# An antibody Fv against serine acetyltransferase

The surface this antibody covers on a Hyphomicrobiales serine acetyltransferase is mostly loop, mixing nonpolar side chains with acidic and basic ones. All structures here, and every gain, loss or tie in binding, are computed rather than measured.

Target: MNIILRESAMQKIENELMRTVGLKQLVREDLEVNQRDWGRPGTRAAVVYRFGVWARSREHGLTRFIFSALHSLVNRYIRNVYGIEISPTAKIGRRLHIGHQGGIVIHRHATIGDDLLIRQGVTLGIGGIDRREFGPEFAPVLGDRVDLGVGAVVMGKVRIGNDVKIGPNAVVVTDVPDSTTVMAPPSRFMSRPKAD

Starting Fv: VH: EVKLQESGPSLVKPSQTLSLTCSVTGDSIGDEFWSWIRQFPGNRLEYMGFVFQRGVAYYNPSLKSRISITRDTSKNQYYLDLNSVTTEDTAVYYCANGGLAYWGQGTTVTVSS VL: DIELTQSPATLSVTPGNSVSISCRASQSAEAIDVRTRLFWYQQKSHESPRLLIKYASKLESGIPSRFSGSGSGTDFTLSINSVETEDLAVYFCQQDLQLPFTFGGGTKLEIK

The two are predicted to dock like this:
């Protein structure tokens, strides 16, 4: 007996990496780069992300619904308690390293290669200078071995190449070539006018 | 509908600091990018920079660190400060959003003694 | 910096005729995913610039269909089919592929 379900939030997704590598291996690799420490919020967020992709990849509709519902509950905890927001629709490569927690947002349409290092306060978002454009093609695309420093912001339809390092608080709204370091300017000292 | 309006002095003496305000109505300046652009006599446009949340900003290197762009979300305003002005800073100054789709009306600033 | 060179600097036309304005970039304005990051603006006397064309060829909402954009790589064209008297303005191209964003020098369209 098949029940016709409203699946807009639980719709099957196709993820080539999950299909070819599988949940167990992806989780093992994520654990290794997160120091095999299950107590870290970053480790938990990475594992929950992989579980979410796996759950939504199930062929059987009832199984997909049940595991996706479970993922949604656990992912709400990750988002609300640890401040790490990752959707299973984001396409993230192998060995996801989440160094700390709090203020981390990866847009649901972002595409990211292998060996990402992401730290607290980082936003990979849509909009930026492409404000009013909301399609999947307007989310950031990152290559392999990208290193995102504390508070870095990558917004809009941009391509970040392989082996890129984005320094603390840098704001990226245009493409970055491979093997490039992006740095925010240092703080400036500005005298404040007296309030009298 | 998003509206931007520049305000500030129309005459500034050389070596002083030019300070302008952009008031944004119809939307919050919240999580958006906000820009300043100027237009010299003869129509040449120059992108000056933007401000974003948490005080993050970009400044055109051509301005040689004379520029500061800041914002105040409680007033829904953002600001331009340009230090040590010369007569070559005489221009019409525009505020705009990050995508340069919505522009203010512009304010003419003359730098003269 | 990406330099944008517009030609001609001034253009005179009789209403009803068509014109083309050229913009050449010193570097390609194409993004990694083939989307061109070149834009066209209209500025009438005593007004602020108005966005006409985004991404080289996409018409901004509310802009008359007589305006169109074309081109790729380094060479771009704004076309106005059947020019009207209200089209008297200066036209600018603009790129946002690299910071700082830059504008062309402008093309003044005059109506005979």
């Amino acid at each position: 007996m098949n029940i016709i379900l409203r699946e807009s939030a639980m719709q099957k997704i196709e993820n080539e990496l999950m299909r070819t590598v599988g949940l167990k291996q992806l989780v093992r690799e994520d654990l290794e780069v997160n120091q095999r420490d299950w107590g870290r919020p970053g480790t938990r967020a990475a594992v929950v992300y992989r579980f979410g992709v796996w759950a939504r990849s199930r062929e059987h509709g009832l199984t997909r619904f049940i595991f996706s519902a479970l993922h949604s509950l656990v992912n709400r905890y990750i988002r609300n308690v640890y401040g790490i927001e990752i959707s299973p629709t984001a396409k993230i490569g192998r060995r996801l390293h989440i160094g700390h927690q709090g203020g981390i947002v990866i847009h649901r349409h972002a595409t990211i290669g292998d060996d990402l290092l992401i730290r607290q306060g980082v936003t990979l978002g849509i909009g930026g200078i492409d404000r009013r454009e909301f399609g999947p093609e307007f989310a950031p695309v990152l290559g392999d071995r990208v290193d995102l420093g504390v508070g870095a912001v990558v917004m809009g339809k941009v391509r970040i190449g392989n082996d890129v390092k984005i320094g603390p608080n840098a704001v990226v709204v245009t493409d970055v070539p491979d093997s490039t370091t992006v740095m925010a300017p240092p703080s400036r000292f500005m005298s404040r006018p007296k309030a009298d | 509908e998003v509206k931007l309006q520049e305000s500030g002095p129309s005459l500034v003496k050389p070596s002083q600091t030019l300070s302008l305000t952009c008031s944004v109505t119809g939307d919050s300046i919240g999580d958006e990018f906000w820009s300043w652009i100027r237009q010299f006599p003869g129509n040449r446009l120059e992108y000056m920079g933007f401000v974003f949340q948490r005080g993050v900003a970009y400044y055109n290197p051509s301005l040689k660190s004379r520029i500061s762009i800041t914002r105040d979300t409680s007033k829904n305003q953002y600001y331009l400060d340009l230090n040590s002005v010369t007569t070559e800073d005489t221009a019409v100054y525009y505020c705009a959003n990050g995508g340069l789709a919505y522009w203010g009306q512009g304010t003419t600033v003359t730098v003269s003694s | 910096d990406i330099e944008l060179t517009q030609s001609p600097a001034t253009l005179s036309v009789t209403p009803g005729n068509s014109v083309s304005i050229s913009c050449r970039a010193s570097q390609s304005a194409e993004a990694i995913d083939v989307r061109t990051r070149l834009f066209w603006y209209q500025q009438k006397s005593h007004e602020s610039p108005r966005l006409l064309i985004k991404y080289a060829s996409k018409l901004e909402s509310g802009i008359p269909s007589r305006f169109s954009g074309s081109g790729s790589g380094t060479d771009f064209t704004l076309s106005i089919n059947s020019v009207e008297t209200e089209d008297l303005a200066v036209y600018f191209c603009q790129q946002d592929l690299q910071l700082p964003f830059t504008f062309g020098g402008g093309t003044k369209l005059e109506i005979k």

Numbering runs sequentially along each chain. Binder residues are marked heavy-chain or light-chain, and each step mutates the parent, the best design so far.

## The rim and the nonpolar patch

Step 1, light-chain I32->L + E60->L, likely makes a looser binder than the parent. Light-chain I32, in CDR-L1, lies against target R159 and D175, while light-chain E60 has no stable partner. The variant cannot be placed reliably, so the cause is unclear.

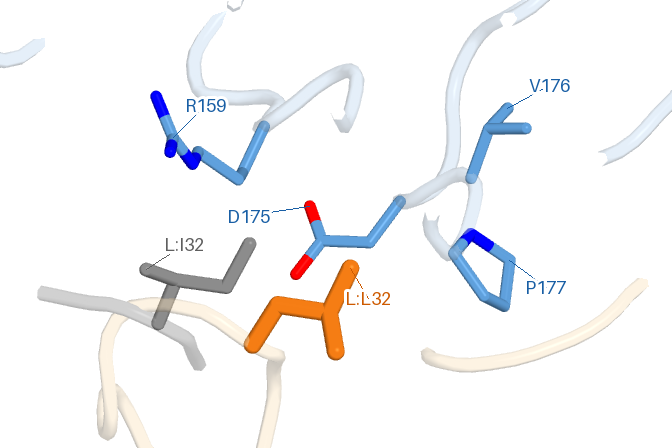
Light-chain I32->L near target R159 and D175, with the old side chain gray, the new one orange and target residues blue. The close-ups each come from a single predicted structure, whose polar contacts are dashed; some don't hold up in repeat predictions, and the text doesn't count them.

In step 2, heavy-chain E32->G + G55->R is predicted to underperform the parent. Neither original residue holds the target steadily, and no dependable pose emerges. Moving glycines in and out of CDR-H1 and CDR-H2 may disturb their shapes.

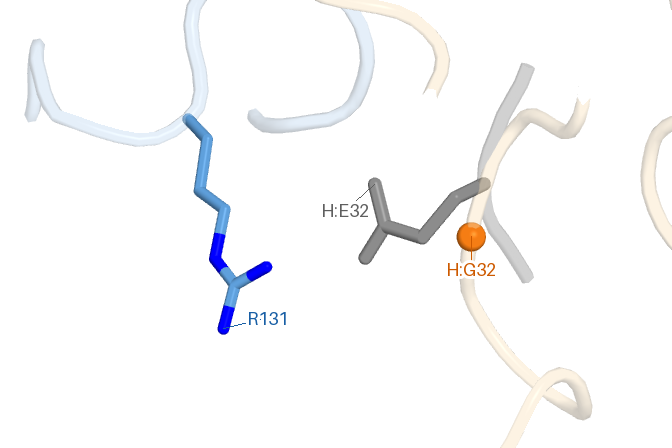
Heavy-chain E32->G near target R131.

Step 3, heavy-chain F33->L + G98->I, is expected to strengthen binding greatly and becomes the parent. The CDR-H1 phenylalanine spans target G128, M155, V171 and V173; leucine keeps only M155. In CDR-H3, isoleucine replaces a glycine that grazes target I129 and settles on V173. Two aliphatic side chains may fit this patch better than one ring, though their contributions cannot be separated.

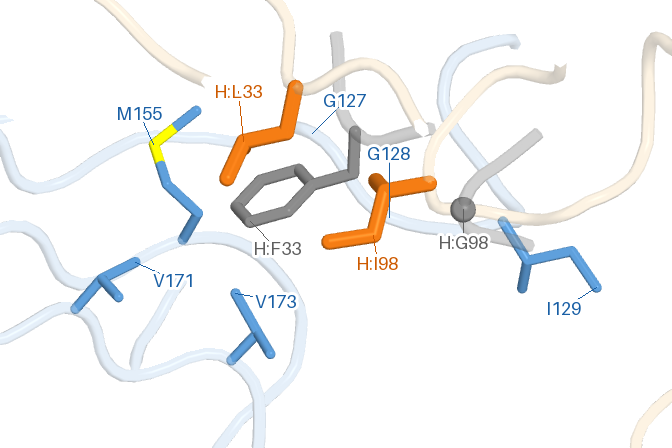
Heavy-chain F33->L + G98->I near target I129, M155, V171 and V173.

For step 4, heavy-chain L33->G + light-chain I32->P, the prediction is much weaker binding, with no trustworthy pose. Glycine removes the side chain resting on target M155. Proline constrains a backbone that hydrogen-bonds to target D175, so either change could be responsible.

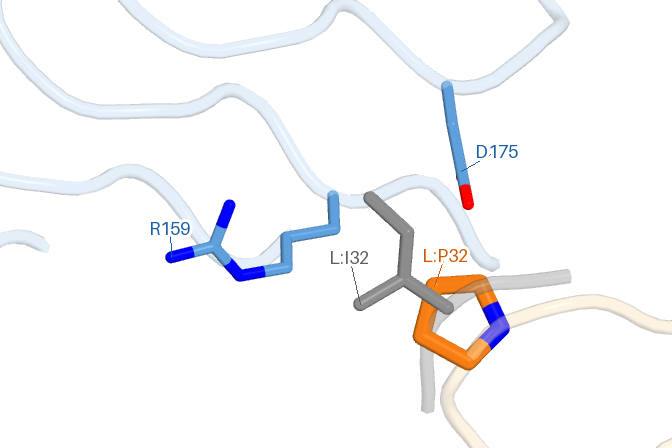
Light-chain I32->P near target R159 and D175.

## The arginines and the light-chain loops

Step 5, heavy-chain Y102->Q + light-chain F39->M, probably loosens binding. The CDR-H3 tyrosine lies against target R131 and R132 and hydrogen-bonds to the latter, whereas glutamine only brushes R131. Methionine retains little of phenylalanine's contact with target I129. Arginines pair well with aromatic faces, so the missing tyrosine is a plausible cause.

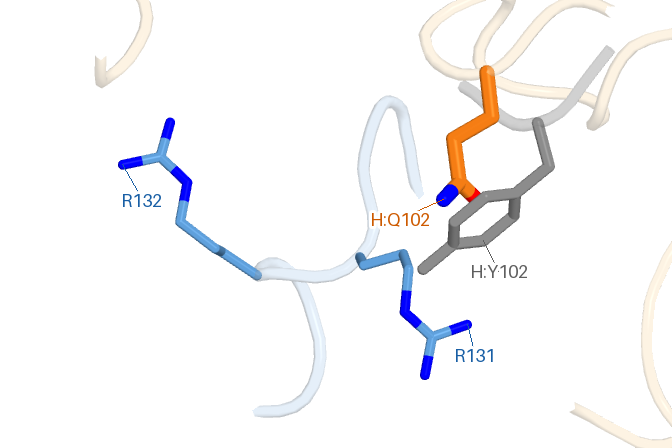
Heavy-chain Y102->Q near target R131 and R132.

In step 6, heavy-chain Y59->E + light-chain K58->N falls far short of the parent in predicted binding. The CDR-H2 tyrosine rests on target R188, and glutamate fails to engage it despite the complementary charge. Light-chain position 58 has no steady partner before or after. The contacts hardly explain so large a drop.

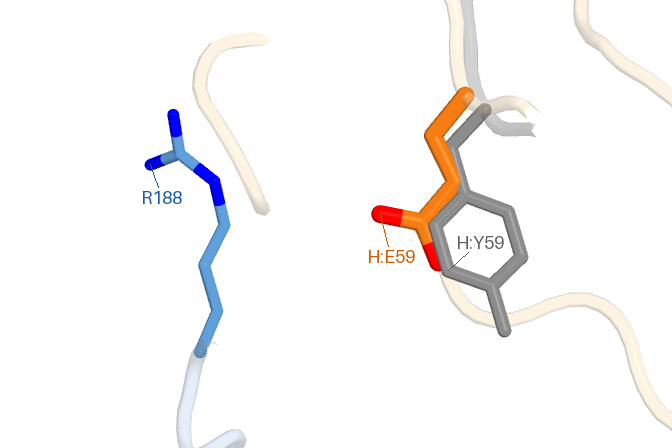
Heavy-chain Y59->E near target R188.

Step 7, light-chain I32->L + V34->S + F39->T, is expected to strengthen binding and is carried forward. Leucine keeps the hold on target R159 and the backbone bond to D175, and adds packing on D175. Position 34 stays unengaged, and threonine gives up target I129. Elsewhere, light-chain R37 gains a salt bridge to target D130, so the benefit may be partly indirect. The same leucine appears in step 1, which casts suspicion on its partner there.

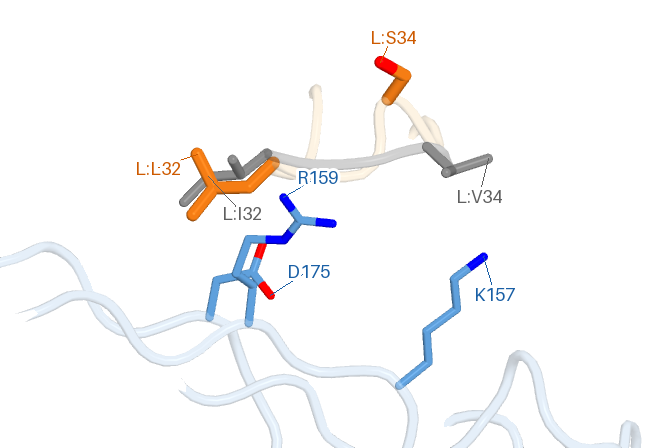
Light-chain I32->L + V34->S near target K157, R159 and D175.

## The heavy-chain loops and the region around target D130

For step 8, heavy-chain L33->Y + light-chain R35->K + D96->N, the model gives much poorer binding and no reliable pose. In the parent, the leucine skims target G128, V171 and V173, the arginine bridges to D130, and the aspartate sits against I129. Crowding by tyrosine or lysine's shorter reach could each contribute.

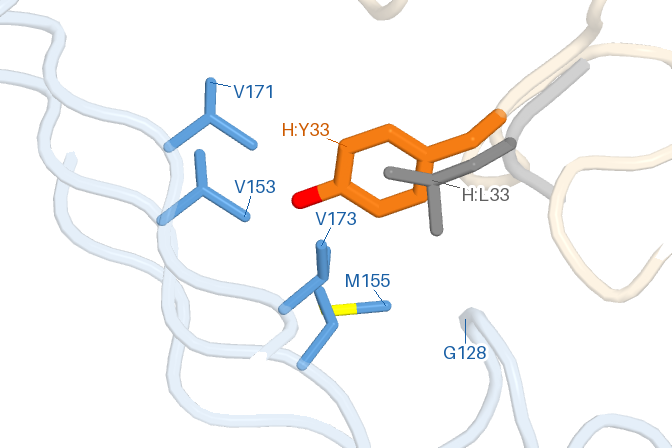
Heavy-chain L33->Y near target G128, M155, V171 and V173.

Step 9, heavy-chain D31->N + L33->Y, likely makes a far looser binder. Position 31 loses its backbone hydrogen bond to target R131. Tyrosine reaches target V173, but heavy-chain I98 loses that same contact, suggesting that the ring displaces its neighbor.

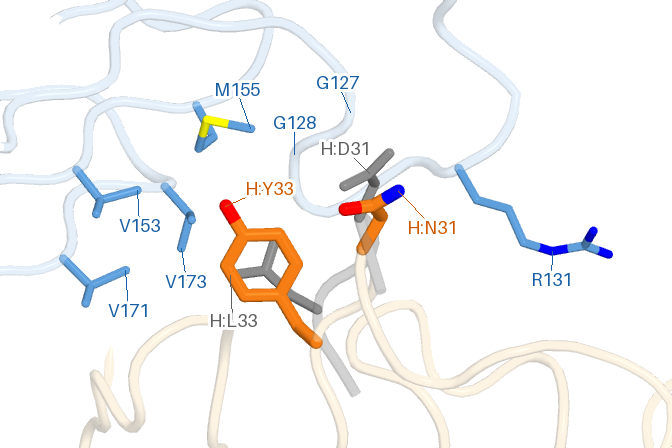
Heavy-chain D31->N + L33->Y near target R131, M155 and V173.

In step 10, heavy-chain A101->Q + light-chain R37->K + F101->V is predicted to trail the parent badly. Glutamine trades alanine's contact with target R132 for hydrogen bonds to D130 and the R131 backbone. Lysine drops the salt bridge to target D130, valine leaves I129, and the pose shifts. The new polar bonds apparently cannot repay those losses.

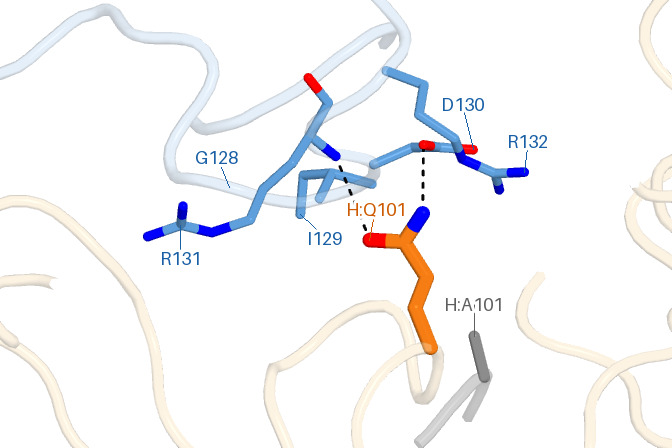
Heavy-chain A101->Q near target D130, R131 and R132.

Step 11, heavy-chain D31->N + G55->R, is expected to leave binding about unchanged, so the parent stays. Asparagine keeps the backbone bond to target R131, and arginine finds N169, while a few contacts elsewhere lapse. This tolerance points toward the tyrosine in step 9 and the loss of heavy-chain E32 in step 2, without proving either.

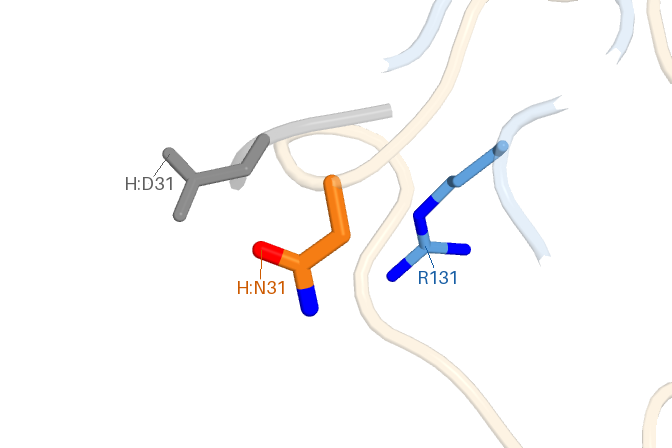
Heavy-chain D31->N near target R131.

For step 12, heavy-chain L33->Q + light-chain R37->E, computed binding is much worse. Neither new residue holds the target. Glutamine brings a polar amide to the nonpolar patch, and glutamate replaces the positive partner of target D130 with a like charge. Both are plausible liabilities.

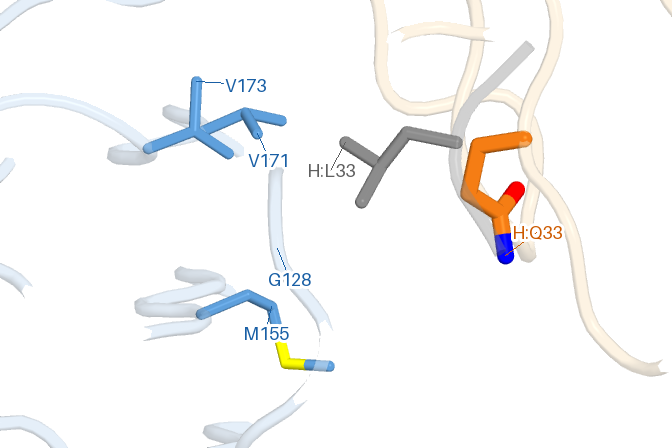
Heavy-chain L33->Q near target M155, V171 and V173.

## The charged edge and the neighboring strands

Step 13, light-chain Y55->L + L97->I, likely binds neither more tightly nor more loosely, and is not kept. The CDR-L2 tyrosine packs against and hydrogen-bonds to target D130 and E133; leucine does neither. Position 97 grazes target T174 either way. The tyrosine's bonds may be worth little more than the bonds to water they replace.

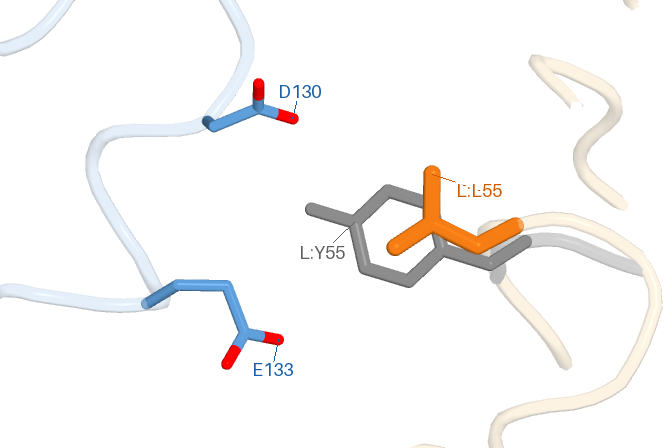
Light-chain Y55->L near target D130 and E133.

In step 14, heavy-chain Y59->V + light-chain Y55->F parallels the parent in predicted binding and is also set aside. Valine gives up a contact with target P185. Phenylalanine stays against target D130 but, lacking a hydroxyl, makes no hydrogen bonds. Neither tyrosine seems essential in this parent.

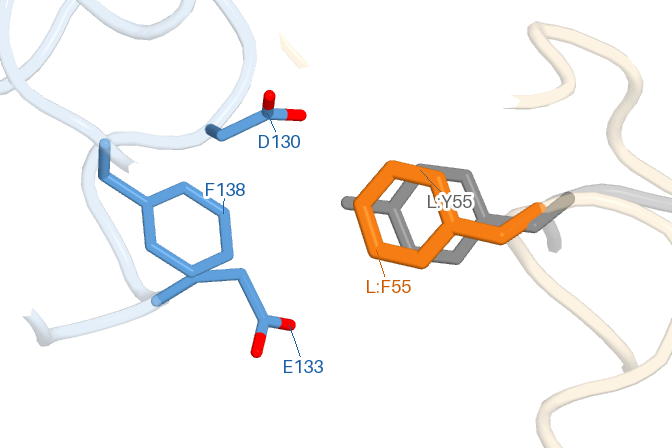
Light-chain Y55->F near target D130, E133 and F138.

Step 15, light-chain R35->E + L97->R, is expected to strengthen binding and becomes the parent. Light-chain R35 bridges to target D130 but also presses against the like-charged K157. Glutamate keeps the K157 contact without that repulsion, while the new CDR-L3 arginine only skims target T174 and D175. The pose shifts, bringing heavy-chain V2 and D27 onto target I129. Both charge relief and the new seating may help.

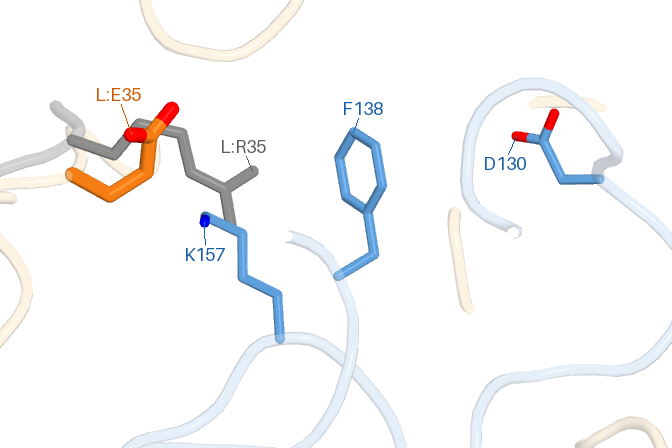
Light-chain R35->E near target D130, F138 and K157.

For step 16, heavy-chain L33->W + light-chain A31->I, the prediction is far weaker binding. Tryptophan extends leucine's M155 contact to target V153, V171 and V173. Isoleucine covers target D175, V176 and P177, where alanine only brushes D175. Yet heavy-chain D27, E32 and F52 each lose an interaction, suggesting that the added bulk unseats its surroundings.

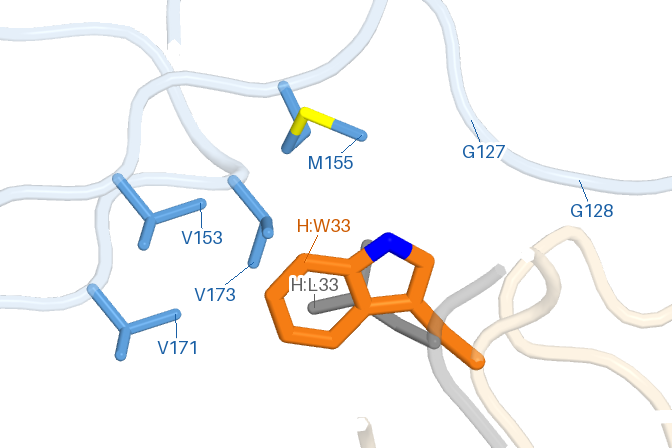
Heavy-chain L33->W near target V153, M155, V171 and V173.

## The interface as a whole

The best design is that of step 15, with a confidently modelled interface and far better predicted binding than the start. It carries heavy-chain F33->L + G98->I and light-chain I32->L + V34->S + R35->E + F39->T + L97->R.

Final Fv: VH: EVKLQESGPSLVKPSQTLSLTCSVTGDSIGDELWSWIRQFPGNRLEYMGFVFQRGVAYYNPSLKSRISITRDTSKNQYYLDLNSVTTEDTAVYYCANIGLAYWGQGTTVTVSS VL: DIELTQSPATLSVTPGNSVSISCRASQSAEALDSETRLTWYQQKSHESPRLLIKYASKLESGIPSRFSGSGSGTDFTLSINSVETEDLAVYFCQQDRQLPFTFGGGTKLEIK

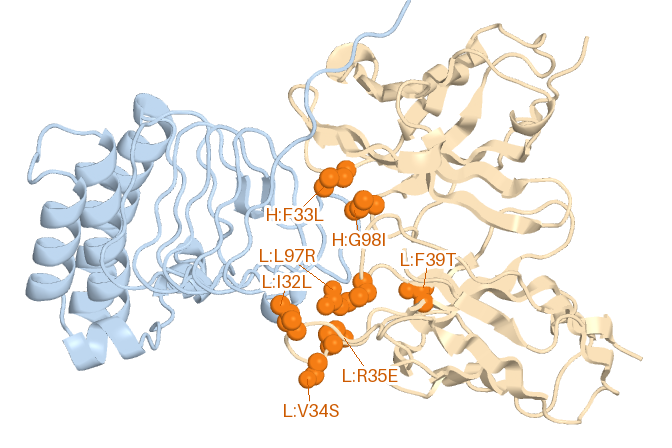
The final complex, with the target pale blue, the binder pale orange and side chains that differ from the start as orange spheres.

The predictions favor close-fitting nonpolar cover over target V153, M155, V171 and V173, supplied by heavy-chain L33, F50, F52 and V56 and light-chain L99. Leucine at heavy-chain 33, introduced with I98, does best. Every variant replacing it with glycine, glutamine, tyrosine or tryptophan fares far worse, although each carries other mutations.

Along the loop from target G127 to D130, the models favor keeping heavy-chain E32 for backbone hydrogen bonds and the aromatic heavy-chain Y102 for packing, with several heavy-chain residues enclosing I129. At target K157, they favor an acidic light-chain 35 alongside light-chain R37, which bonds to the target backbone. An aliphatic light-chain 32 suits target R159 and D175, while light-chain K54 and E60 pair with target E133 and R132.

Light-chain 55 and heavy-chain 31 appear more forgiving. The changes to avoid, on these predictions, are bulk or polarity at heavy-chain 33, proline at light-chain 32, and loss of light-chain R37, even when the variant gains contacts elsewhere.